Side-chain replacements in a minibinder against a MarR family regulator

The target was a DNA-binding MarR family transcriptional regulator.

Target sequence: MDNTAVKLKHGPARNTTYLLAQTTNIIRNSWIDPALKQHGLTSLQYTVLSVIKRYSGLSSAELSRHFFVTPQTMGPILTQLEKRGLIVREPNTENRRLLAISLTDEGGRHLETCNHVIADIEQEIFGELDDDTLQHFRETLQRIYRRAQDNHRPR

Starting binder, 74 residues: SDDERDFLAGVVDFGANNLLEIIDVLLEEGVLTPEQYKEFKSQLEDIKKNLGKDPEKAMEKLMAVMAEINKAAQ

A model of the two together, with the target as the first chain:
């Protein structure tokens, strides 16, 4: 029997890319999405709030580009979040005709609650790994991500 | 390869789920008619159902539906 720590099987067997994709899909579909819904956010809403937190003061146009939709398509989504008191849209201090989007205090607290929910899920799934193993795994994923984005072919 | 097809299927599934949520919002906010909503929903669900058969074709269909949703929202 081959040492499975060294290689994956060939042919119709799964390789590393498949394992990564299937693991991500299971975690998202079976754990994260249902838990977010129980806390009053869809995955899209959670992601929109996260982007708004990360990039304070975005316009609707800038936010729309993160989601590959037009500002007209993003508008109704922002309206629902605003109606829930999770975001505000205020005149930009440098150009008053543009609206800057930011979280309310309640939006920030709600996002923080959902971040804890996701952290608990991650503890449940990854908790059997020690901290050094998990840290090494995260570093490995970051390295692979950067290599996958490289548009050069080093020799 | 099978693994590249499985990866692409996951990407399409994620995109289709996002668009399904978007059209729910657009219907609730009166941007889409019920007829437009029903058609978009049917197309997105068909895309998800056929992911295993031809994920490259499913991606093409997803991009087309995304474009139509954006156009209808204008």
């Amino acid at each position: 029997m081959d040492n499975t720590a060294v290689k994956l099987k060939h042919g119709p067997a799964r390789n590393t890319t498949y394992l990564l994709a299937q693991t991500t899909n299971i975690i998202r579909n079976s754990w994260i999405d249902p838990a977010l819904k129980q806390h009053g956010l869809t995955s899209l809403q959670y992601t929109v709030l996260s982007v708004i937190k990360r990039y304070s003061g975005l316009s609707s146009a800038e936010l729309s580009r993160h989601f590959f939709v037009t500002p007209q398509t993003m508008g109704p989504i922002l309206t629902q979040l605003e109606k829930r008191g999770l975001i505000v849209r205020e005149p930009n201090t440098e150009n008053r005709r543009l609206l800057a989007i930011s979280l309310t205090d309640e939006g920030g607290r709600h996002l923080e609650t959902c971040n804890h929910v996701i952290a608990d899920i991650e503890q449940e799934i990854f908790g059997e790994l020690d901290d050094d193993t998990l840290q090494h795994f995260r570093e490995t994923l970051q390295r692979i991500y950067r290599r996958a984005q490289d548009n050069h072919r080093p020799r | 390869s099978d693994d590249e097809r499985d990866f692409l299927a996951g990407v399409v599934d994620f995109g289709a789920n996002n668009l399904l949520e978007i059209i729910d919002v657009l219907l609730e906010e009166g941007v889409l008619t019920p007829e437009q909503y029903k058609e978009f929903k049917s197309q997105l669900e068909d895309i998800k159902k056929n992911l295993g058969k031809d994920p490259e074709k499913a991606m093409e269909k997803l991009m087309a539906v995304m474009a139509e949703i954006n156009k209808a929202a204008q």

All structures and binding effects described here came solely from computation, not measurement.

There was reason to expect that p.Asp13Phe, p.Glu28Met and p.Ile69Tyr together weakened binding relative to the parent, the best design so far and here the starting binder. Binder Asp13 had formed a salt bridge with target Arg28, and Glu28 a hydrogen bond with target Gln80, while Ile69 had grazed target Thr73. The mutant could not be placed reliably on the target, perhaps because Phe and Met could not reproduce those polar bonds.

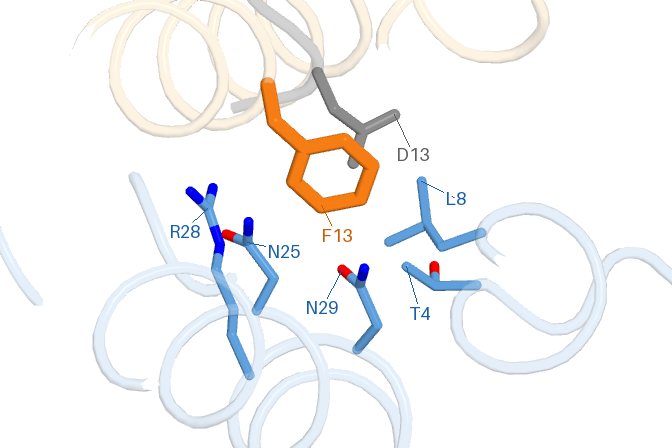
The p.Asp13Phe site near target Asn25, Arg28 and Asn29, with the old side chain gray, the new one orange and target residues blue. Throughout, dashed lines are the polar contacts of just the one model drawn; only those that persist from model to model count as bonds in the text.

By prediction, p.Phe7Lys, p.Asn18Phe and p.Val25Ile left binding about the same. Binder Lys7 lay against target Thr17 as Phe7 had, and Ile25 kept the valine's contacts with target Pro76, Ile77 and Gln80. Phe18 packed against target Leu44 and Phe67, where asparagine had only brushed Leu44, but binder Asn70 lost touch with target Val69. The added nonpolar contact brought no net benefit, and the parent was retained.

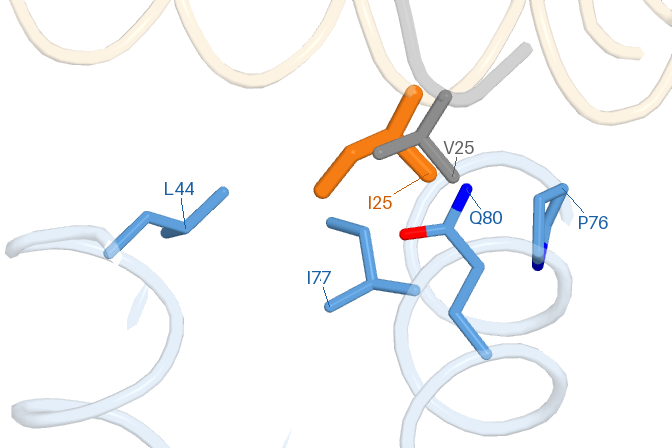
The p.Val25Ile site beside target Leu44, Pro76, Ile77 and Gln80.

For the mutant with p.Asp6Ile, p.Phe7Tyr and p.Asp13Gln, the computed result was near parity with the parent, which stayed. Binder Ile6 gave up a salt bridge to target Arg14 and rested on target Thr17 and Tyr18, while Tyr7 lost its hold on Thr17. Gln13 exchanged the bridge to target Arg28 for a hydrogen bond to target Asn25. Both salt bridges thus seemed dispensable when other contacts took their place.

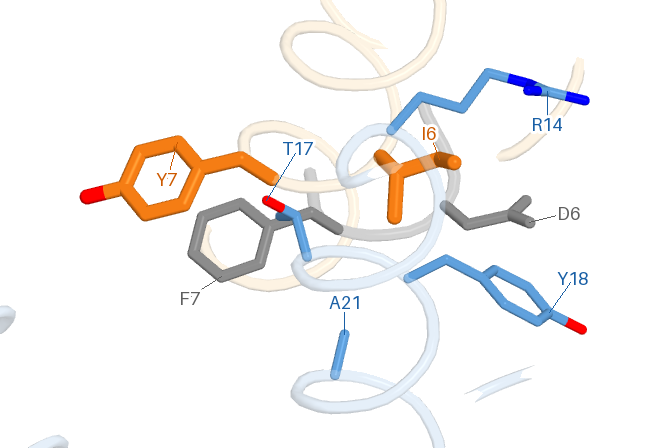
The p.Asp6Ile and p.Phe7Tyr sites near target Arg14, Thr17, Tyr18 and Ala21.

The predicted verdict on p.Glu21Gly, p.Met66Phe and p.Ala73Leu was reduced binding. Binder Glu21 had hydrogen-bonded to target Thr42 and the backbone of Leu44, while Met66 and Ala73 had rested on target Phe68 and Thr73, respectively. No dependable pose emerged. Glycine removed a polar anchor and tends to loosen helices, although the bulkier residues at 66 and 73 may also have contributed.

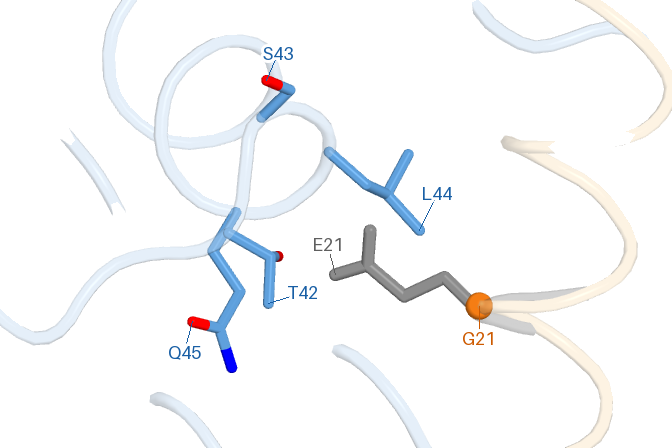
The p.Glu21Gly site near target Thr42, Ser43 and Leu44, with the mutant laid onto the parent's pose.

The mutant carrying p.Phe14Gln, p.Glu28Trp and p.Ala73Gly was expected to bind less tightly than the parent. Binder Phe14 had lain against target Arg28, Glu28 had bonded to target Gln80, and Ala73 had touched target Thr73. The new binding mode was uncertain. An aromatic ring suits the long, flat-ended arginine side chain, so its removal was one plausible cause.

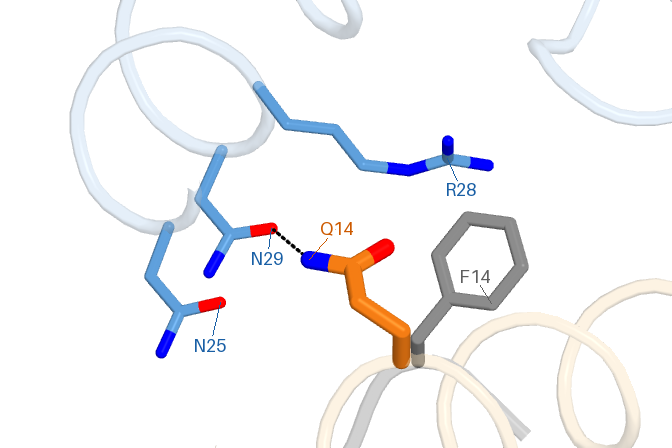
The p.Phe14Gln site near target Asn25, Arg28 and Asn29.

With p.Glu21Gln, p.Val25Ile and p.Asn70Asp made, the binder was predicted to bind about equally well. Binder Gln21 kept the backbone bond to target Leu44 and traded the bond to Thr42 for bonds to target Asp33 and Ser43; unlike a carboxylate, an amide can donate hydrogen bonds. Ile25 shifted from target Pro76 toward Gln45, and Asp70 held target Thr70 but lost Val69 and Thr73. Gains and losses may have cancelled, and the parent was kept.

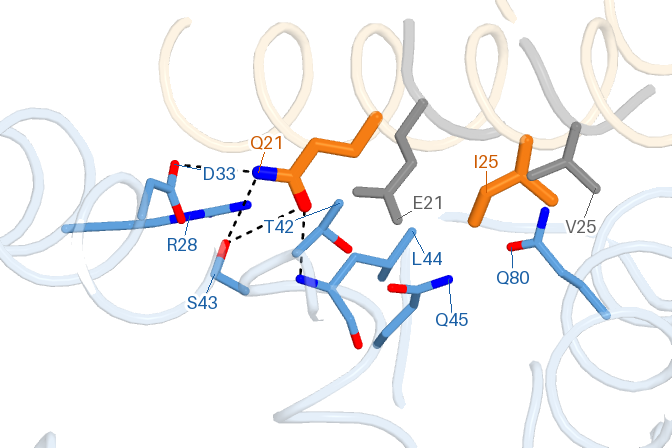
The p.Glu21Gln and p.Val25Ile sites among target Asp33, Ser43, Leu44, Gln45 and Gln80.

There were grounds to expect weaker binding from p.Phe7Thr, p.Phe14Leu, p.Ile22Tyr and p.Met66Ser. In the parent, these binder positions had packed against target Thr17, Arg28, Ile77 and Phe68, respectively. The model settled on no convincing complex. Tyrosine may have been too large for the space beside Ile77, but the other replacements all removed nonpolar surface, and the effects could not be separated.

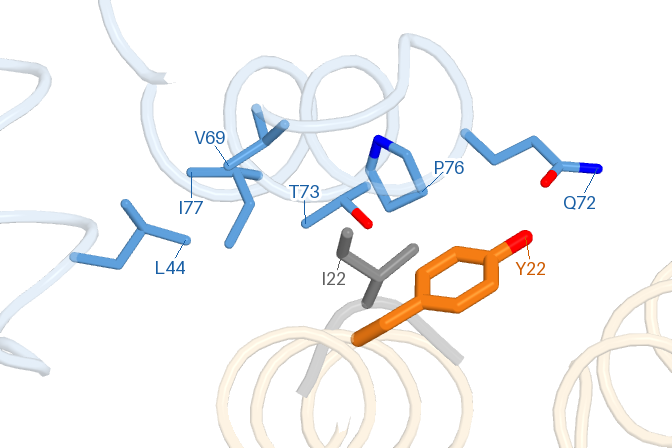
The p.Ile22Tyr site near target Leu44, Thr73, Pro76 and Ile77.

According to the prediction, p.Gly15Met and p.Asn18Thr strengthened binding, and this mutant became the parent. The contacts did not explain the gain. Binder Met15, like the glycine, had no lasting target contact, Thr18 only skimmed target Leu44 as Asn18 had, and Glu21 stopped packing on target Thr42. Replacing a glycine may have steadied the binder's first helix.

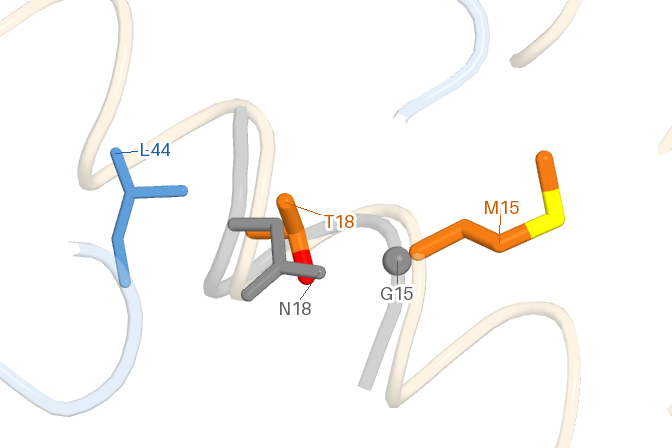
The p.Asn18Thr and p.Gly15Met sites, shown with target Leu44.

When p.Phe14Gln, p.Glu21Asn and p.Met66His were examined, the computed result was a large loss relative to the parent. The replacements altered the binder's contacts with target Arg28, Leu44 and Phe68, respectively, and no trustworthy pose remained. Asparagine, one carbon shorter than glutamate or glutamine, might not have reached the Leu44 backbone, though the ring at position 14 was also missing again.

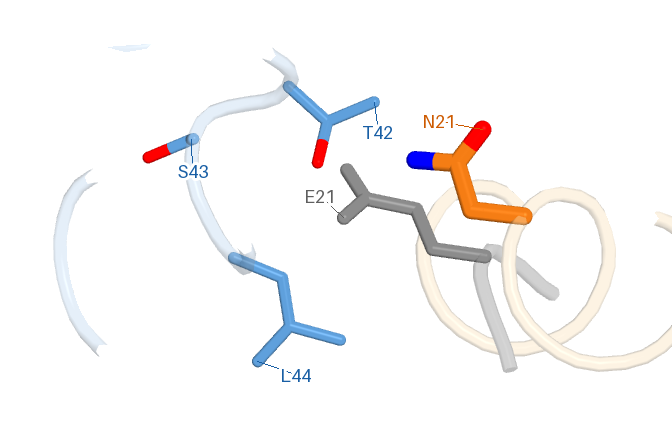
The p.Glu21Asn site near target Thr42, Ser43 and Leu44.

The modelled verdict on p.Arg5Gln, p.Glu21Gln, p.Met66Lys and p.Asn70Glu was improved binding, and all were carried forward. Binder Gln21 kept the bond to the target Leu44 backbone and added bonds to target Arg28, Asp33 and Ser43. Binder Thr18 and the Phe14 backbone also bonded to Arg28, and Asn17 to target Asn29. Position 5 remained out of contact, Lys66 only grazed target Phe68, and Glu70 rested on target Thr70 without the asparagine's hydrogen bonds. The richer polar network probably helped, but Gln21 had earlier appeared in a neutral mutant and could not take sole credit.

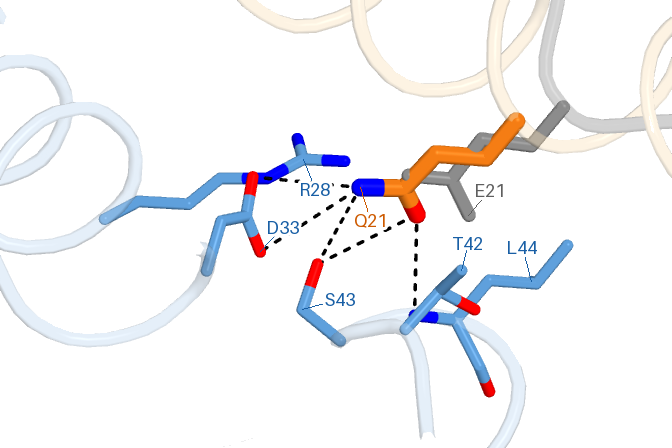
The p.Glu21Gln site among target Arg28, Asp33, Thr42, Ser43 and Leu44.

The mutant bearing p.Thr18Asn, p.Val25Ala and p.Glu70Asn was predicted to bind far less tightly than the parent. Binder Thr18 had bonded to target Arg28, Glu70 had touched target Thr70, and Val25 had covered target Pro76, Ile77 and Gln80. No reliable complex was found. Since both asparagines had been present in the starting binder, suspicion fell on alanine, probably too small to fill the valine's site.

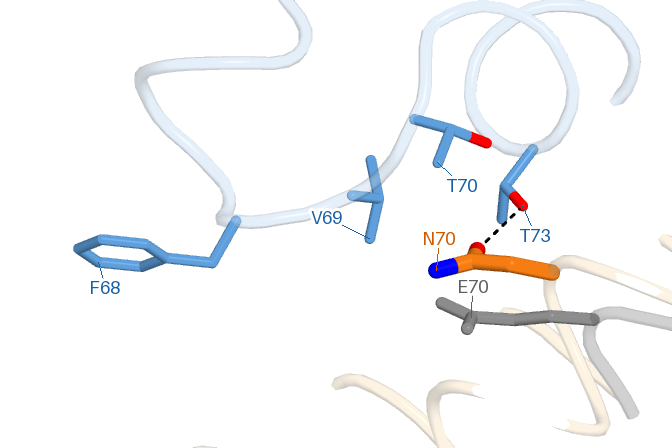
The p.Glu70Asn site near target Phe68, Val69, Thr70 and Thr73.

Given p.Phe14Tyr, p.Leu26Asn and p.Glu70Tyr, the binder was expected to bind much worse. Binder Phe14 had packed on target Arg28, Leu26 on target Pro76 and Glu70 on target Thr70, whereas the mutant's placement was unresolved. Asparagine was chemically a poor partner for the nonpolar proline ring, and either tyrosine could have crowded its site.

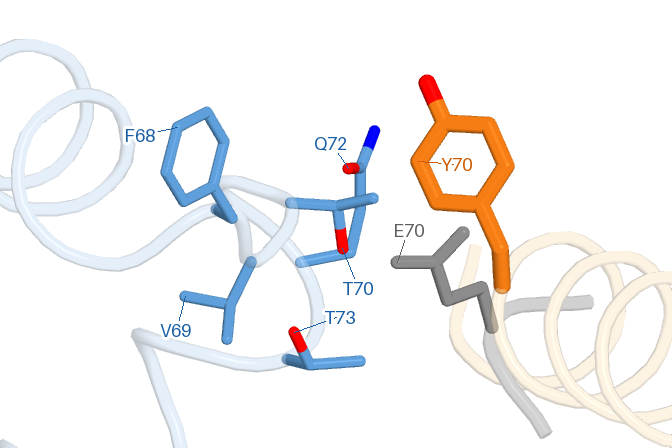
The p.Glu70Tyr site near target Phe68, Thr70, Gln72 and Thr73.

There was reason to expect much weaker binding with p.Asp6Thr, p.Lys66Leu and p.Glu70Met. Binder Asp6 had rested on target Tyr18, Lys66 had just reached target Phe68, and Glu70 had lain against target Thr70. These modest contacts did not explain why no credible pose remained. Possibly the loss of charged side chains on the third helix upset the fit along the target's loop.

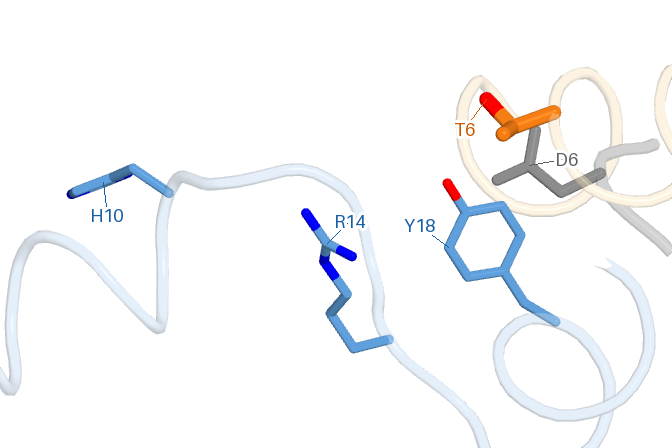
The p.Asp6Thr site near target His10, Arg14 and Tyr18.

On the model's prediction, p.Gly10Ala, p.Thr18Asn, p.Val25Ile and p.Gly52Asp made little difference to binding, and the parent stayed. Binder Ala10 kept a backbone bond to target Asn25 and added contact with target Tyr18, while Asp52 lost the glycine's faint touch on target Lys9. Ile25 again moved from target Pro76 toward Gln45. Asn18 bonded to target Arg28 as threonine had, making it a less likely cause of the earlier loss alongside Ala25.

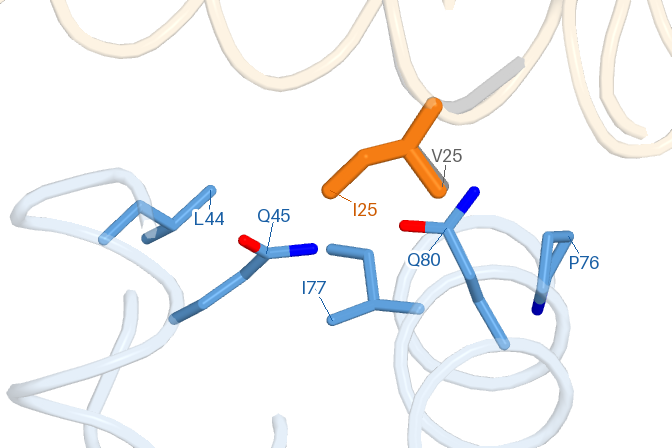
The p.Val25Ile site among target Gln45, Pro76, Ile77 and Gln80.

For p.Val25Met, p.Glu29Ser and p.Val31Ile, the computed outcome was a large loss against the parent. All of these binder positions had packed on target Pro76, and Glu29 had also formed a salt bridge with target Lys83. The mutant could not be docked with any certainty. Serine was too short and uncharged to keep that bridge, and flexible methionine may have fitted less well than a compact, branched residue.

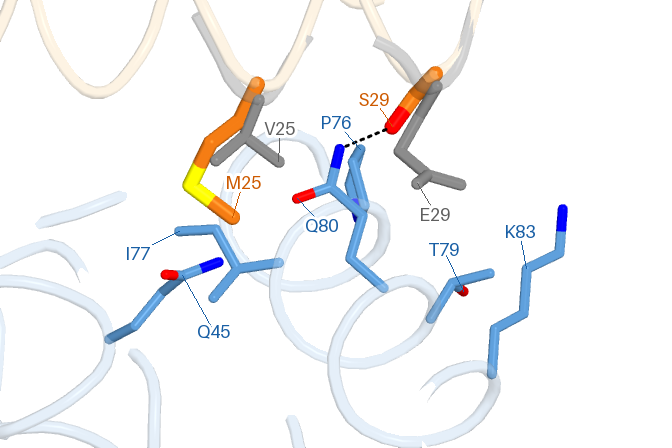
The p.Val25Met and p.Glu29Ser sites near target Pro76, Ile77, Gln80 and Lys83.

The predicted verdict on p.Asp13Glu, p.Glu29Met and p.Ala73Met was sharply reduced binding, with no well-defined pose. Binder Asp13 had only brushed target Asn25 and Asn29, and Ala73 target Gln72 and Thr73, so Glu29 had the most evident role. Methionine offered length for packing but no charge for target Lys83. That again suggested a need for the acid, although larger residues at 13 and 73 might have clashed.

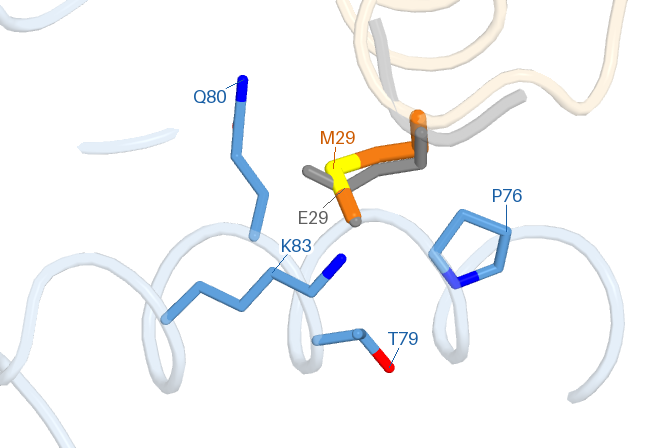
The p.Glu29Met site near target Pro76, Thr79, Gln80 and Lys83.

The mutant with p.Asp6Ala, p.Gly10Asn and p.Val12Thr was expected to bind more tightly than the parent, and replaced it. Where glycine had offered only a backbone bond to target Asn25, binder Asn10 hydrogen-bonded to that residue and packed against both it and target Gln22. Ala6 moved from target Tyr18 to His10, Thr12 stayed out of contact, and binder Asp3 gained bonds to the backbone of target Arg14 and Asn15. An amide among the target's amides was a plausible, though not isolated, source of the gain.

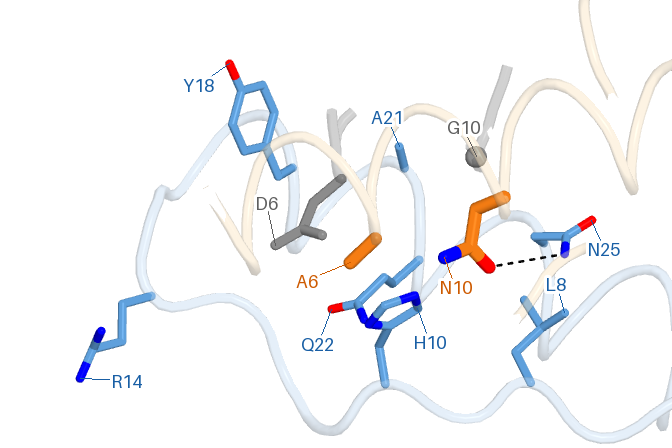
The p.Gly10Asn and p.Asp6Ala sites near target His10, Tyr18, Gln22 and Asn25.

Once p.Leu51Ala, p.Pro55Gly and p.Ala64Gln were made, the binder was predicted to bind better, and they were kept. Binder Ala51 lost the leucine's contact with target Leu8, and positions 55 and 64 had no persistent target contact before or after. Binder Asn10 gained packing on target Ala21, while Asp3, Glu4 and Ala6 each lost some contact. The contacts offered no clear explanation, and the effect may have been indirect.

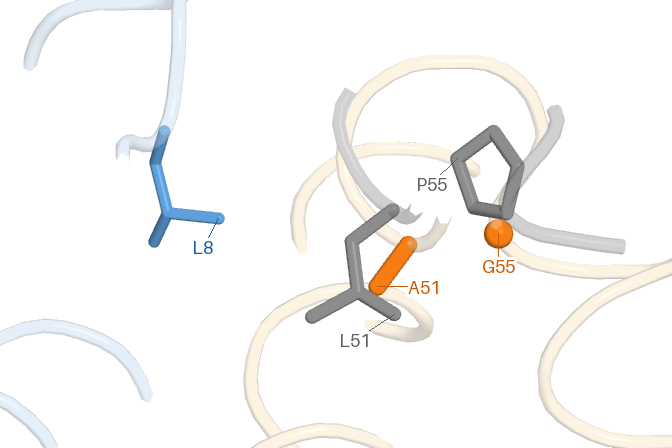
The p.Leu51Ala and p.Pro55Gly sites, shown with target Leu8.

That mutant was the best design overall, predicted to bind far better than the starting binder and with a confidently modelled interface.

Final sequence: SDDEQAFLANVTDFMANTLLQIIDVLLEEGVLTPEQYKEFKSQLEDIKKNAGKDGEKAMEKLMQVKAEIEKAAQ

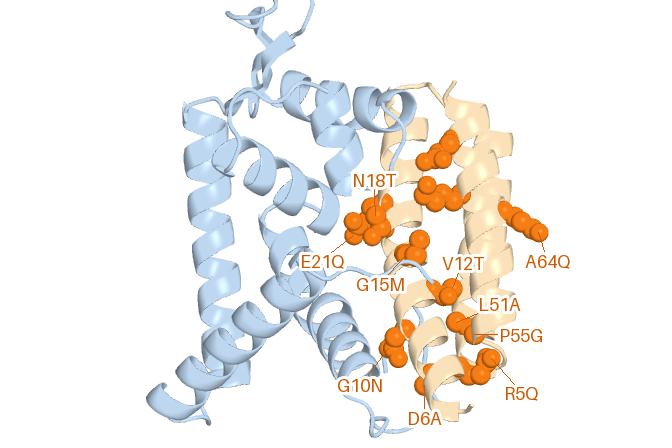
The whole final complex, with the target pale blue, the binder pale orange and side chains that differ from the start as orange spheres.

The predictions favored an interface carried mainly by the binder's first helix, with the caution that every replacement was tested in company. Near its beginning, binder Ala6 and Phe7 packed around target Tyr18, although both positions tolerated other residues. In the middle, the favored side chains were hydrogen-bonding ones: Asn10, Asp13 and Asn17 toward target Asn25 and Asn29, Thr or Asn at 18 toward target Arg28, and Gln21 toward target Ser43 and the Leu44 backbone. Phe14 lay against target Arg28, and every mutant lacking it fared worse.

Farther along, the predictions favored aliphatic residues on the target patch formed by Leu44, Pro76 and Ile77: binder Ile22, Val or Ile at 25, Leu26 and Val31. At its rim they favored Glu28 for target Gln80 and Glu29 for target Lys83. On the third helix, polar Lys66 and Glu70 met the target's loop at Phe68 and Thr70.

The changes to avoid, on these predictions, were shortening position 21, putting Ala or Met at 25, placing Tyr at 22 or Asn at 26, removing the acids at 28 and 29, and adding large hydrophobic residues at 13, 70 or 73. Predicted gains also came with replacements that made little or no target contact, so the binder's own structure appeared to matter as well.